# A minibinder against a DUF4145 domain-containing protein

The starting design is a helical, 93-residue minibinder that lies against a DUF4145 domain-containing protein from Gammaproteobacteria, mainly through its helices 4 and 5. All structures and binding outcomes here are in silico predictions from a model's assessment of the interface, not measurements.

Target: MDIEKQLDIELKVWEEAISKASDSIYGILISHLYLEYLLDRYLKVKLPKDAGLLGGSGLSFNNKLMLVKSFGEIDDQLADSLLKLNEIRNDCAHIFRHQISKMAVEKYGRTLGKNYKSIIQSSPDTGAHGIAPITWVVCGKMLRLVLTTEGYK

Starting design: DDERWLRRFRDLARRGDSEALIEAIEEYVRENGARGLLDPLLEIVEQIERDGDLETALHILFILRASVSPDDPAAGRLVDRIPEVAERILEAS

The two are predicted to dock like this:
């Protein structure tokens, strides 16, 4: 099972999901659903079969993330990235015509450490504050964690 | 056995038990792949969309899309459906 080949295949699923995104809000909302799907996949592997079936009660994104963190396998930076994305998504869902501030994007990007520096260097000035390049790295990292947990090598 | 799985999916969809439905579909696909029940699963997705549960519909499409090779002719059907449901989520919000 080749993790790099599968990662490339499945990251395209996210790209397809946001392919018609006309603005950052659309991209955020759909990316949040994709990342929640990945959290669910991780938990499906780690939890006993019946524990993941909590009577259809549905855990929030944040509750799923906290549960994933409890296993100690997720990198702290990635966990912070997911938390920041969840905050941005919640703001977009609750505020009519919400505009995502440059500061919010900066805080989100900085959770990636060195990867954010690379994003800034490849997209000088205006490109560095774009949500899509940051989210691409977040999705890739989360997908890699999931595939590793599922036994890809 | 596919018939038993399909009856379970339809029962869960009818009850509106979205979390249980997602878990059942994921279990089936993990054990069998999506190909054996792809057409009836897509019919269930369409019904869930008509019922207004667009997030569940999209989640199921993610499961199905991830289980199908890019070279599989069925991949094209899923590639078209995913952005359609995603757009409807935005229209509903």
């Amino acid at each position: 099972m080749d993790i790099e080949k599968q990662l490339d295949i499945e990251l395209k699923v996210w790209e397809e999901a946001i392919s018609k995104a006309s603005d950052s809000i659309y991209g955020i909302l759909i990316s949040h659903l994709y990342l929640e799907y990945l959290l669910d996949r991780y938990l499906k592997v780690k939890l006993p079969k019946d524990a993941g079936l909590l009577g259809g009660s549905g855990l929030s994104f944040n509750n799923k993330l906290m549960l994933v963190k409890s296993f100690g396998e997720i990198d702290d930076q990635l966990a912070d990235s997911l938390l920041k994305l969840n905050e941005i998504r919640n703001d977009c869902a609750h505020i009519f015509r919400h505009q995502i501030s440059k500061m919010a994007v900066e805080k989100y990007g900085r959770t990636l450490g060195k990867n954010y520096k690379s994003i800034i260097q490849s997209s000088p000035d205006t490109g560095a504050h774009g949500i899509a390049p940051i989210t691409w790295v977040v999705c890739g990292k989360m997908l890699r964690l999931v595939l590793t947990t599922e036994g890809y090598k | 056995d596919d018939e038993r799985w399909l009856r379970r999916f339809r029962d869960l969809a009818r009850r509106g038990d979205s979390e249980a439905l997602i878990e059942a579909i994921e279990e089936y696909v993990r054990e069998n792949g999506a190909r054996g029940l792809l057409d009836p699963l897509l019919e269930i997705v369409e019904q869930i969309e008509r019922d207004g549960d667009l997030e569940t519909a999209l989640h199921i499409l993610f499961i199905l899309r991830a289980s199908v090779s890019p070279d599989d002719p069925a991949a094209g059907r899923l590639v078209d459906r995913i952005p359609e449901v995603a757009e409807r989520i935005l229209e509903a919000s």

Target residues are marked as such; all others are the binder's. On helix 4, Phe62 nestles among target Val13, Ala17, Tyr34 and Tyr37, while Arg65 forms a salt bridge with target Glu16. Helix 5 covers target Tyr26, Leu29 and Ile30, and helix 2 adds peripheral contacts. Each mutant is built on and compared with the running best, initially this design.

## Packing along helices 4 and 5

The first mutant, Glu23 to Ala with His59 to Phe, heavily underperforms in silico. His59 lies against target Tyr37 and Asp40, and Phe offers that carboxylate no polar partner. Ala also removes a negative charge near target Lys44. No reliable pose emerges, so these explanations are inferences.

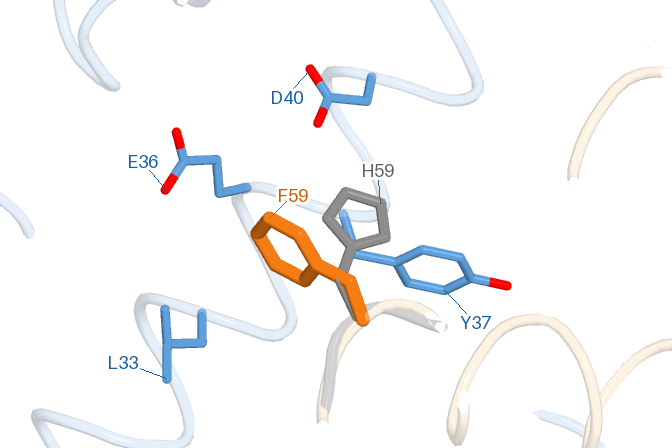
His59 to Phe, overlaid on the earlier pose near target Tyr37 and Asp40, with the old side chain gray, the new one orange and target residues blue. Only one of the repeated predictions is pictured each time, with dashes for its possible hydrogen bonds; the description keeps to bonds found in a majority of the models.

Glu19 to Ala, Ile48 to Leu, Pro70 to Ser and Ala86 to Leu together bring a large predicted loss. Ala86 sits against target Ile30, where Leu may be too bulky. However, Glu19 and Pro70 also touch the target, at Gly56 and Ile9, and without a credible pose the cause stays open.

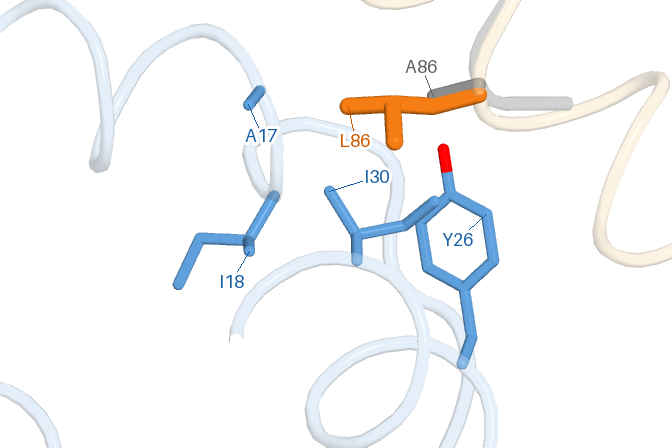
Ala86 to Leu, overlaid on the earlier pose near target Ala17, Tyr26 and Ile30.

With Phe62 to Leu and Leu90 to Tyr, predicted binding is much weaker. Leu cannot reproduce the flat ring of Phe62, and Tyr may crowd the spot Leu90 fills against target Tyr26 and Leu29. The model cannot place this mutant with confidence.

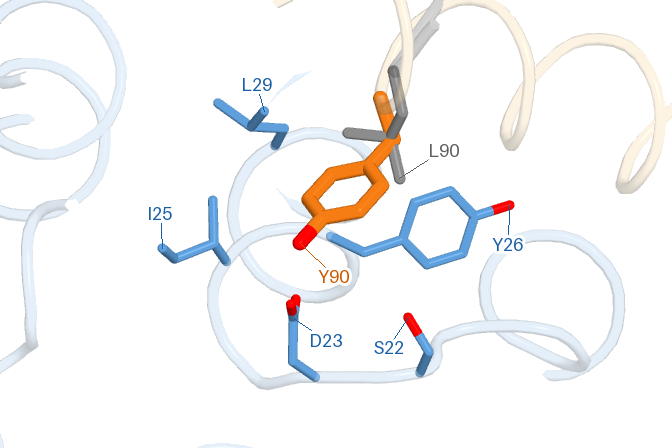
Leu90 to Tyr, overlaid on the earlier pose near target Tyr26 and Leu29.

Pairing Phe62 to Asn with Ile82 to Val makes the modelled interface deteriorate sharply. No dependable pose remains. Asn puts a small polar group in a largely hydrophobic pocket, while Val shortens a side chain resting on target Glu16 and Ala17, so both plausibly thin the packing.

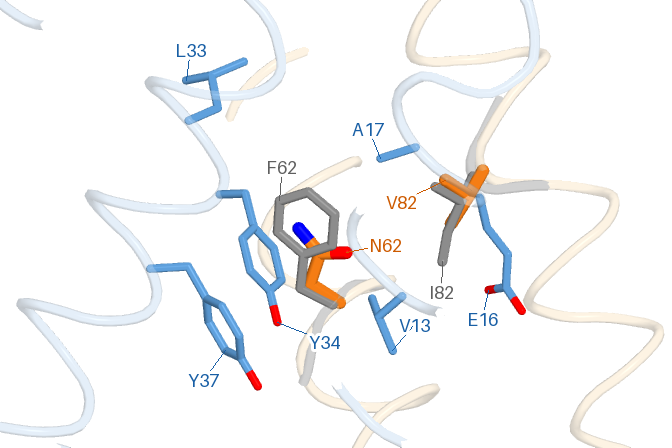
Phe62 to Asn and Ile82 to Val, overlaid on the earlier pose near target Val13, Ala17, Tyr34 and Tyr37.

Glu23 to Met, Arg30 to Asn, His59 to Asn and Val79 to Tyr give a large predicted loss. The binder's placement becomes uncertain. Tyr may not fit where Val79 meets target Glu16, and Asn59 may cover less of target Tyr37. Positions 23 and 30 only graze the target beforehand.

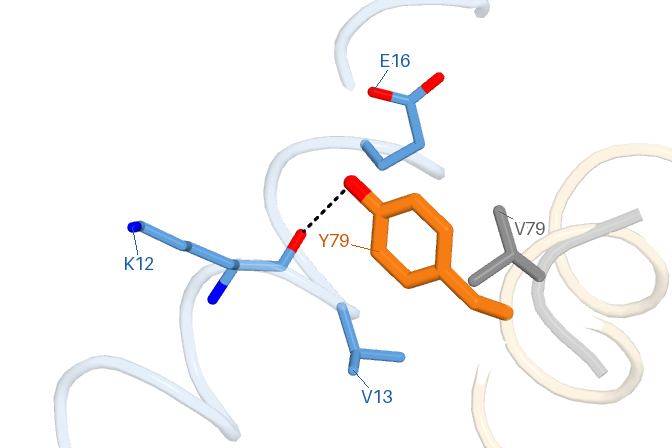
Val79 to Tyr near target Lys12, Val13 and Glu16.

The mutant with Glu31 to Asp and Ile89 to Glu underperforms badly in silico. It has no trustworthy pose. Glu31 has no lasting target contact, whereas Ile89 rests on target Ile30, so placing a charge against that hydrophobic surface is the likelier cause.

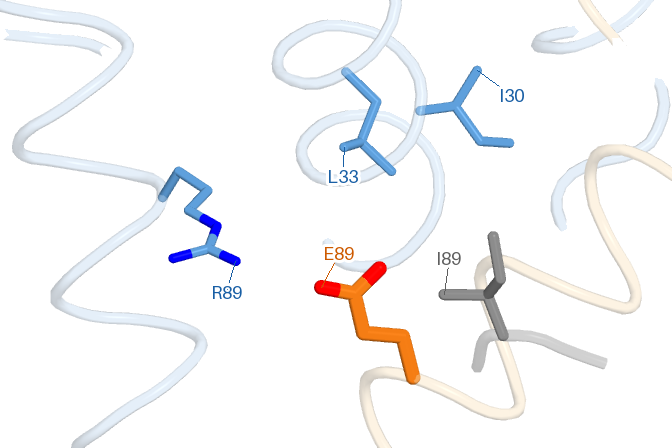
Ile89 to Glu near target Ile30, Leu33 and Arg89.

## Helix 4 and its neighbors

With Glu55 to Lys and His59 to Arg, the modelled interface improves greatly, and this mutant becomes the running best. Glu55 lay against target Leu33; Lys55 instead forms a salt bridge with target Glu36. Arg59 keeps the packing on target Tyr37. Positive charge probably suits this acidic stretch, though neither substitution is tested alone.

The pose also shifts. Leu58 gains target Leu33, Glu23 settles against target Lys44, and Glu19 hydrogen-bonds to the backbone of target Gly55. Phe62 and Ile82 leave target Ala17, and Pro70 leaves target Ile9.

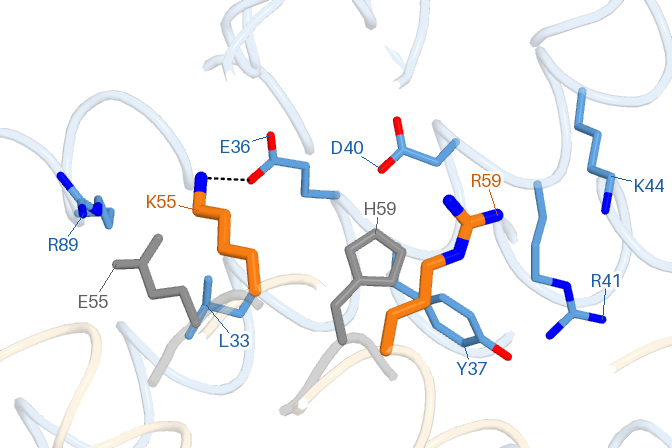
His59 to Arg and Glu55 to Lys near target Leu33, Glu36, Tyr37 and Asp40.

Predicted binding is far weaker after Arg65 to Asn and Glu87 to Pro. Asn is too short and neutral to replace Arg65's packing on target Val13 and salt bridge to target Glu16. Pro may distort helix 5, where Glu87 contacts target Ser22 and Tyr26. No convincing pose is found.

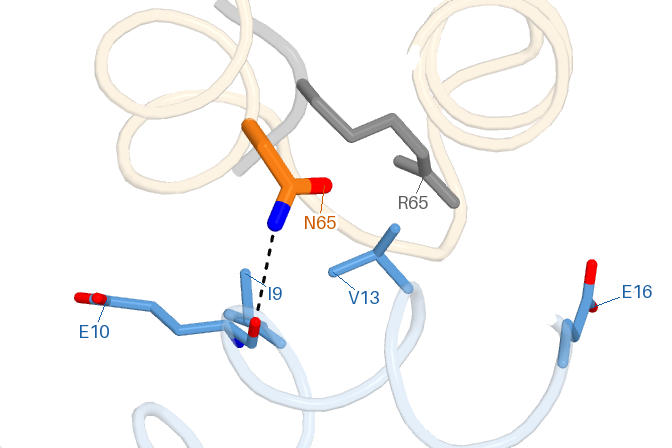
Arg65 to Asn near target Val13 and Glu16.

Combining Glu26 to Trp, Lys55 to Arg, Phe62 to Pro and Arg65 to Asn produces a large predicted loss. The binder docks differently, losing the salt bridges to target Lys44, Glu36 and Glu16. Trp26 moves to target Asp23, Tyr26 and Ile95, while Pro62, a likely helix breaker, meets target Ile30 and Leu33. These new contacts apparently do not compensate.

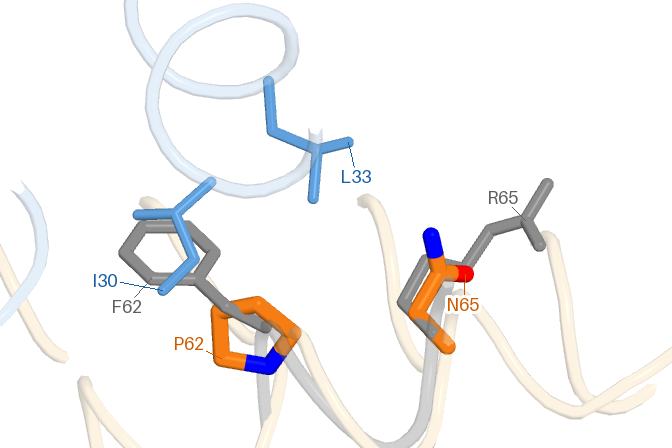
Phe62 to Pro and Arg65 to Asn near target Ile30 and Leu33, with the old binder laid onto the new pose.

Arg59 to Ile with Phe62 to Tyr underperforms by a wide margin in silico. Ile59 still lies on target Tyr37 but carries no charge. Tyr62 keeps target Val13 and Tyr34 while trading Tyr37 for Trp14, perhaps to accommodate its hydroxyl. Ile89 loses target Leu33, although Glu26 gains a hydrogen bond to target Tyr37.

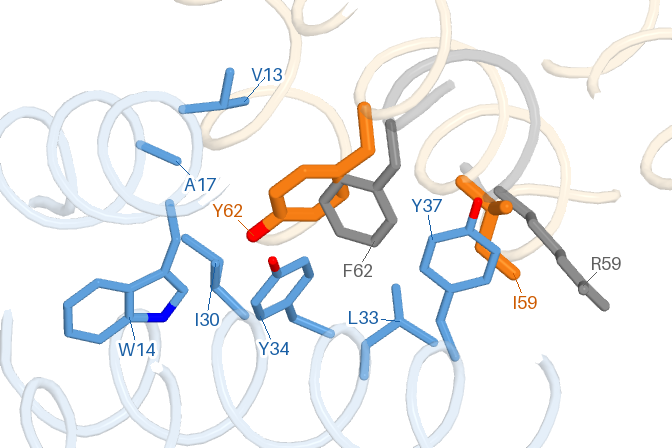
Phe62 to Tyr and Arg59 to Ile near target Val13, Trp14, Tyr34 and Tyr37.

Under Phe62 to Tyr, Ile63 to Ala, Ile89 to Tyr and Leu90 to Met, the modelled interface deteriorates severely. No clear pose survives. Ala withdraws bulk from target Tyr37, while the other substitutions reshape side chains resting on target Tyr34, Leu33 and Leu29. Hydrophobicity alone seems insufficient without the matching shape.

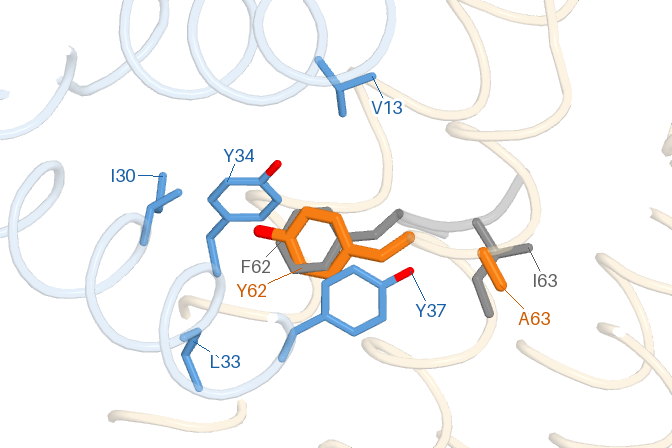
Phe62 to Tyr and Ile63 to Ala near target Val13, Tyr34 and Tyr37.

## The polar rim and the pocket beside it

Glu23 to Asp with Gly76 to Asp yields a clear predicted gain and is carried forward as the running best. Where Glu23 merely rested against target Lys44, Asp23 forms a salt bridge, suggesting that the shorter side chain positions its charge better. Asp76 brushes target Lys20, which Asp80 now packs against, and Ile82 regains target Ala17. Either substitution could contribute.

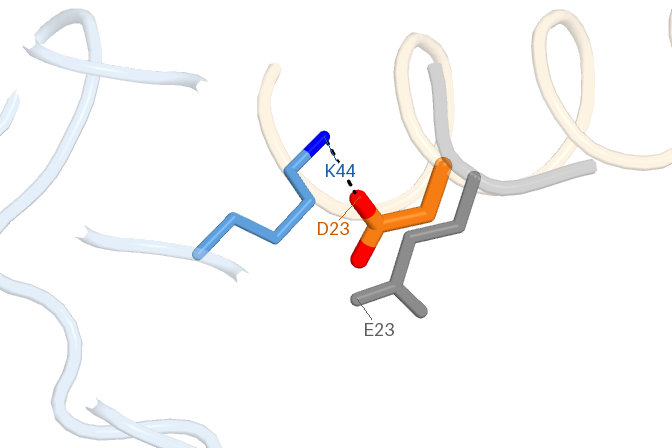
Glu23 to Asp beside target Lys44.

Glu19 to Asp, Lys55 to Arg, Phe62 to Gln and Ala66 to Gln leave predicted binding much weaker. The binder adopts another pose: Asp19 loses target Leu54 and Gly55, Arg55 trades target Glu36 for Ser70, and Gln62 abandons target Tyr34 and Tyr37 for Lys46 and Phe71. Losing the aromatic anchor may explain the move.

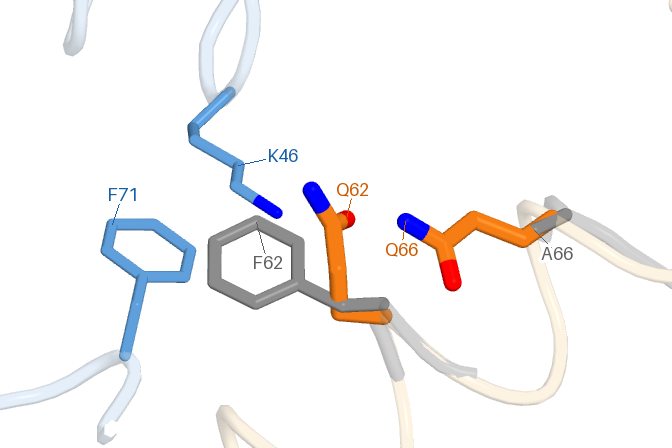
Phe62 to Gln and Ala66 to Gln near target Lys46 and Phe71, with the old binder laid onto the new pose.

The mutant carrying Leu21 to Ala, Pro70 to Ser, Pro83 to Gln and Ser93 to Gln outperforms the running best in silico and replaces it. Pro83 lay against target Lys20 and Ile30; Gln83 keeps Lys20 and hydrogen-bonds to the backbone of target Ala17. Gln93 adds a hydrogen bond to target Arg89, and Phe62 regains target Val13.

These gains plausibly outweigh the contacts lost at Glu19, Asp80 and Ile82. Ala21 makes no steady target contact, and Ser70, also present in an earlier losing mutant, only skims the surface.

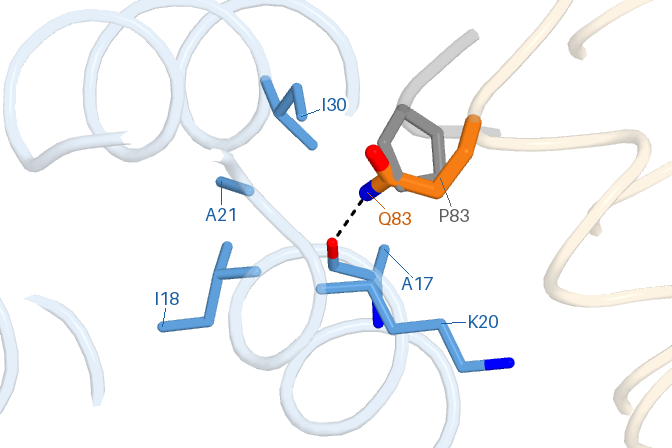
Pro83 to Gln near target Ala17, Lys20 and Ile30.

A large predicted loss follows Leu58 to Glu with Phe62 to Tyr. Glu58 largely gives up Leu58's hydrophobic contact with target Leu33, and Tyr62 again loses target Tyr37. A new salt bridge from Asp76 to target Lys20 does not appear to make up for the lost packing.

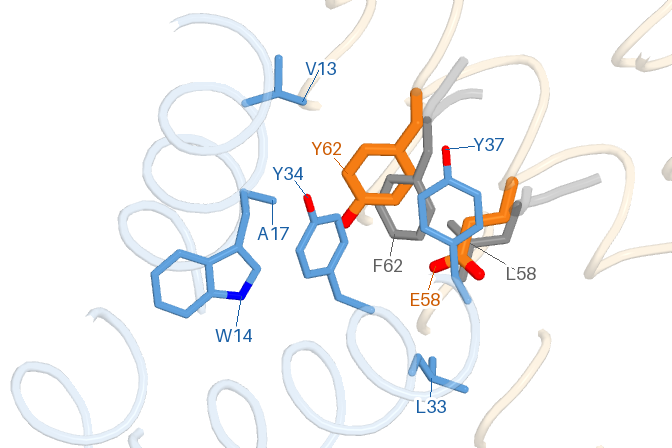
Phe62 to Tyr and Leu58 to Glu near target Val13, Leu33, Tyr34 and Tyr37.

With Glu19 to Ala, Arg59 to Leu, Asp80 to Thr and Leu90 to Gly, the modelled interface deteriorates markedly. In the running best, Arg59 and Asp80 form salt bridges with target Asp40 and Lys20, and both vanish. Gly90 scarcely reaches target Tyr26 and Leu29. Ala19 packs on target Gly55, but the pose shifts, taking Phe62 off target Tyr37. Several losses probably add up.

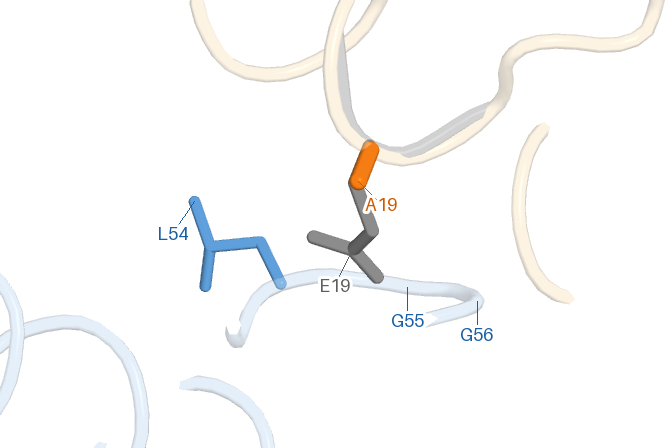
Glu19 to Ala near target Leu54, Gly55 and Gly56, with the old binder laid onto the new pose.

## What this target wants from a binder

The best design overall carries Ala21, Asp23, Lys55, Arg59, Ser70, Asp76, Gln83 and Gln93. It far outperforms the start in silico and has a confidently predicted interface.

Final design: DDERWLRRFRDLARRGDSEAAIDAIEEYVRENGARGLLDPLLEIVEQIERDGDLKTALRILFILRASVSSDDPAADRLVDRIQEVAERILEAQ

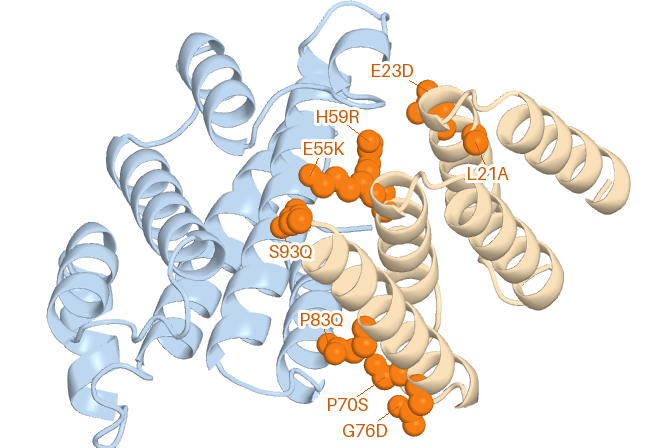
The final complex, with the target pale blue, the binder pale orange and side chains that differ from the start as orange spheres.

The predictions favor a closely fitted hydrophobic center: Phe62 against target Val13, Tyr34 and Tyr37, Leu58 and Ile89 on target Leu33, and Leu90 on target Tyr26 and Leu29. Every mutant replacing Phe62 loses heavily, even with Tyr, though each carries other substitutions too.

Around that center, they favor complementary charges. Lys55, Arg59 and Arg65 meet target Glu36, Asp40 and Glu16, while Asp23 and Glu26 meet target Lys44, and Asp80 meets target Lys20. Gln83 and Gln93 supply hydrogen bonds at the edge.

They disfavor charges at positions 58 and 89, neutral replacements for Arg59 or Arg65, and added bulk at positions 79, 86 and 90. Because substitutions always come in groups, these preferences are inferred from combinations.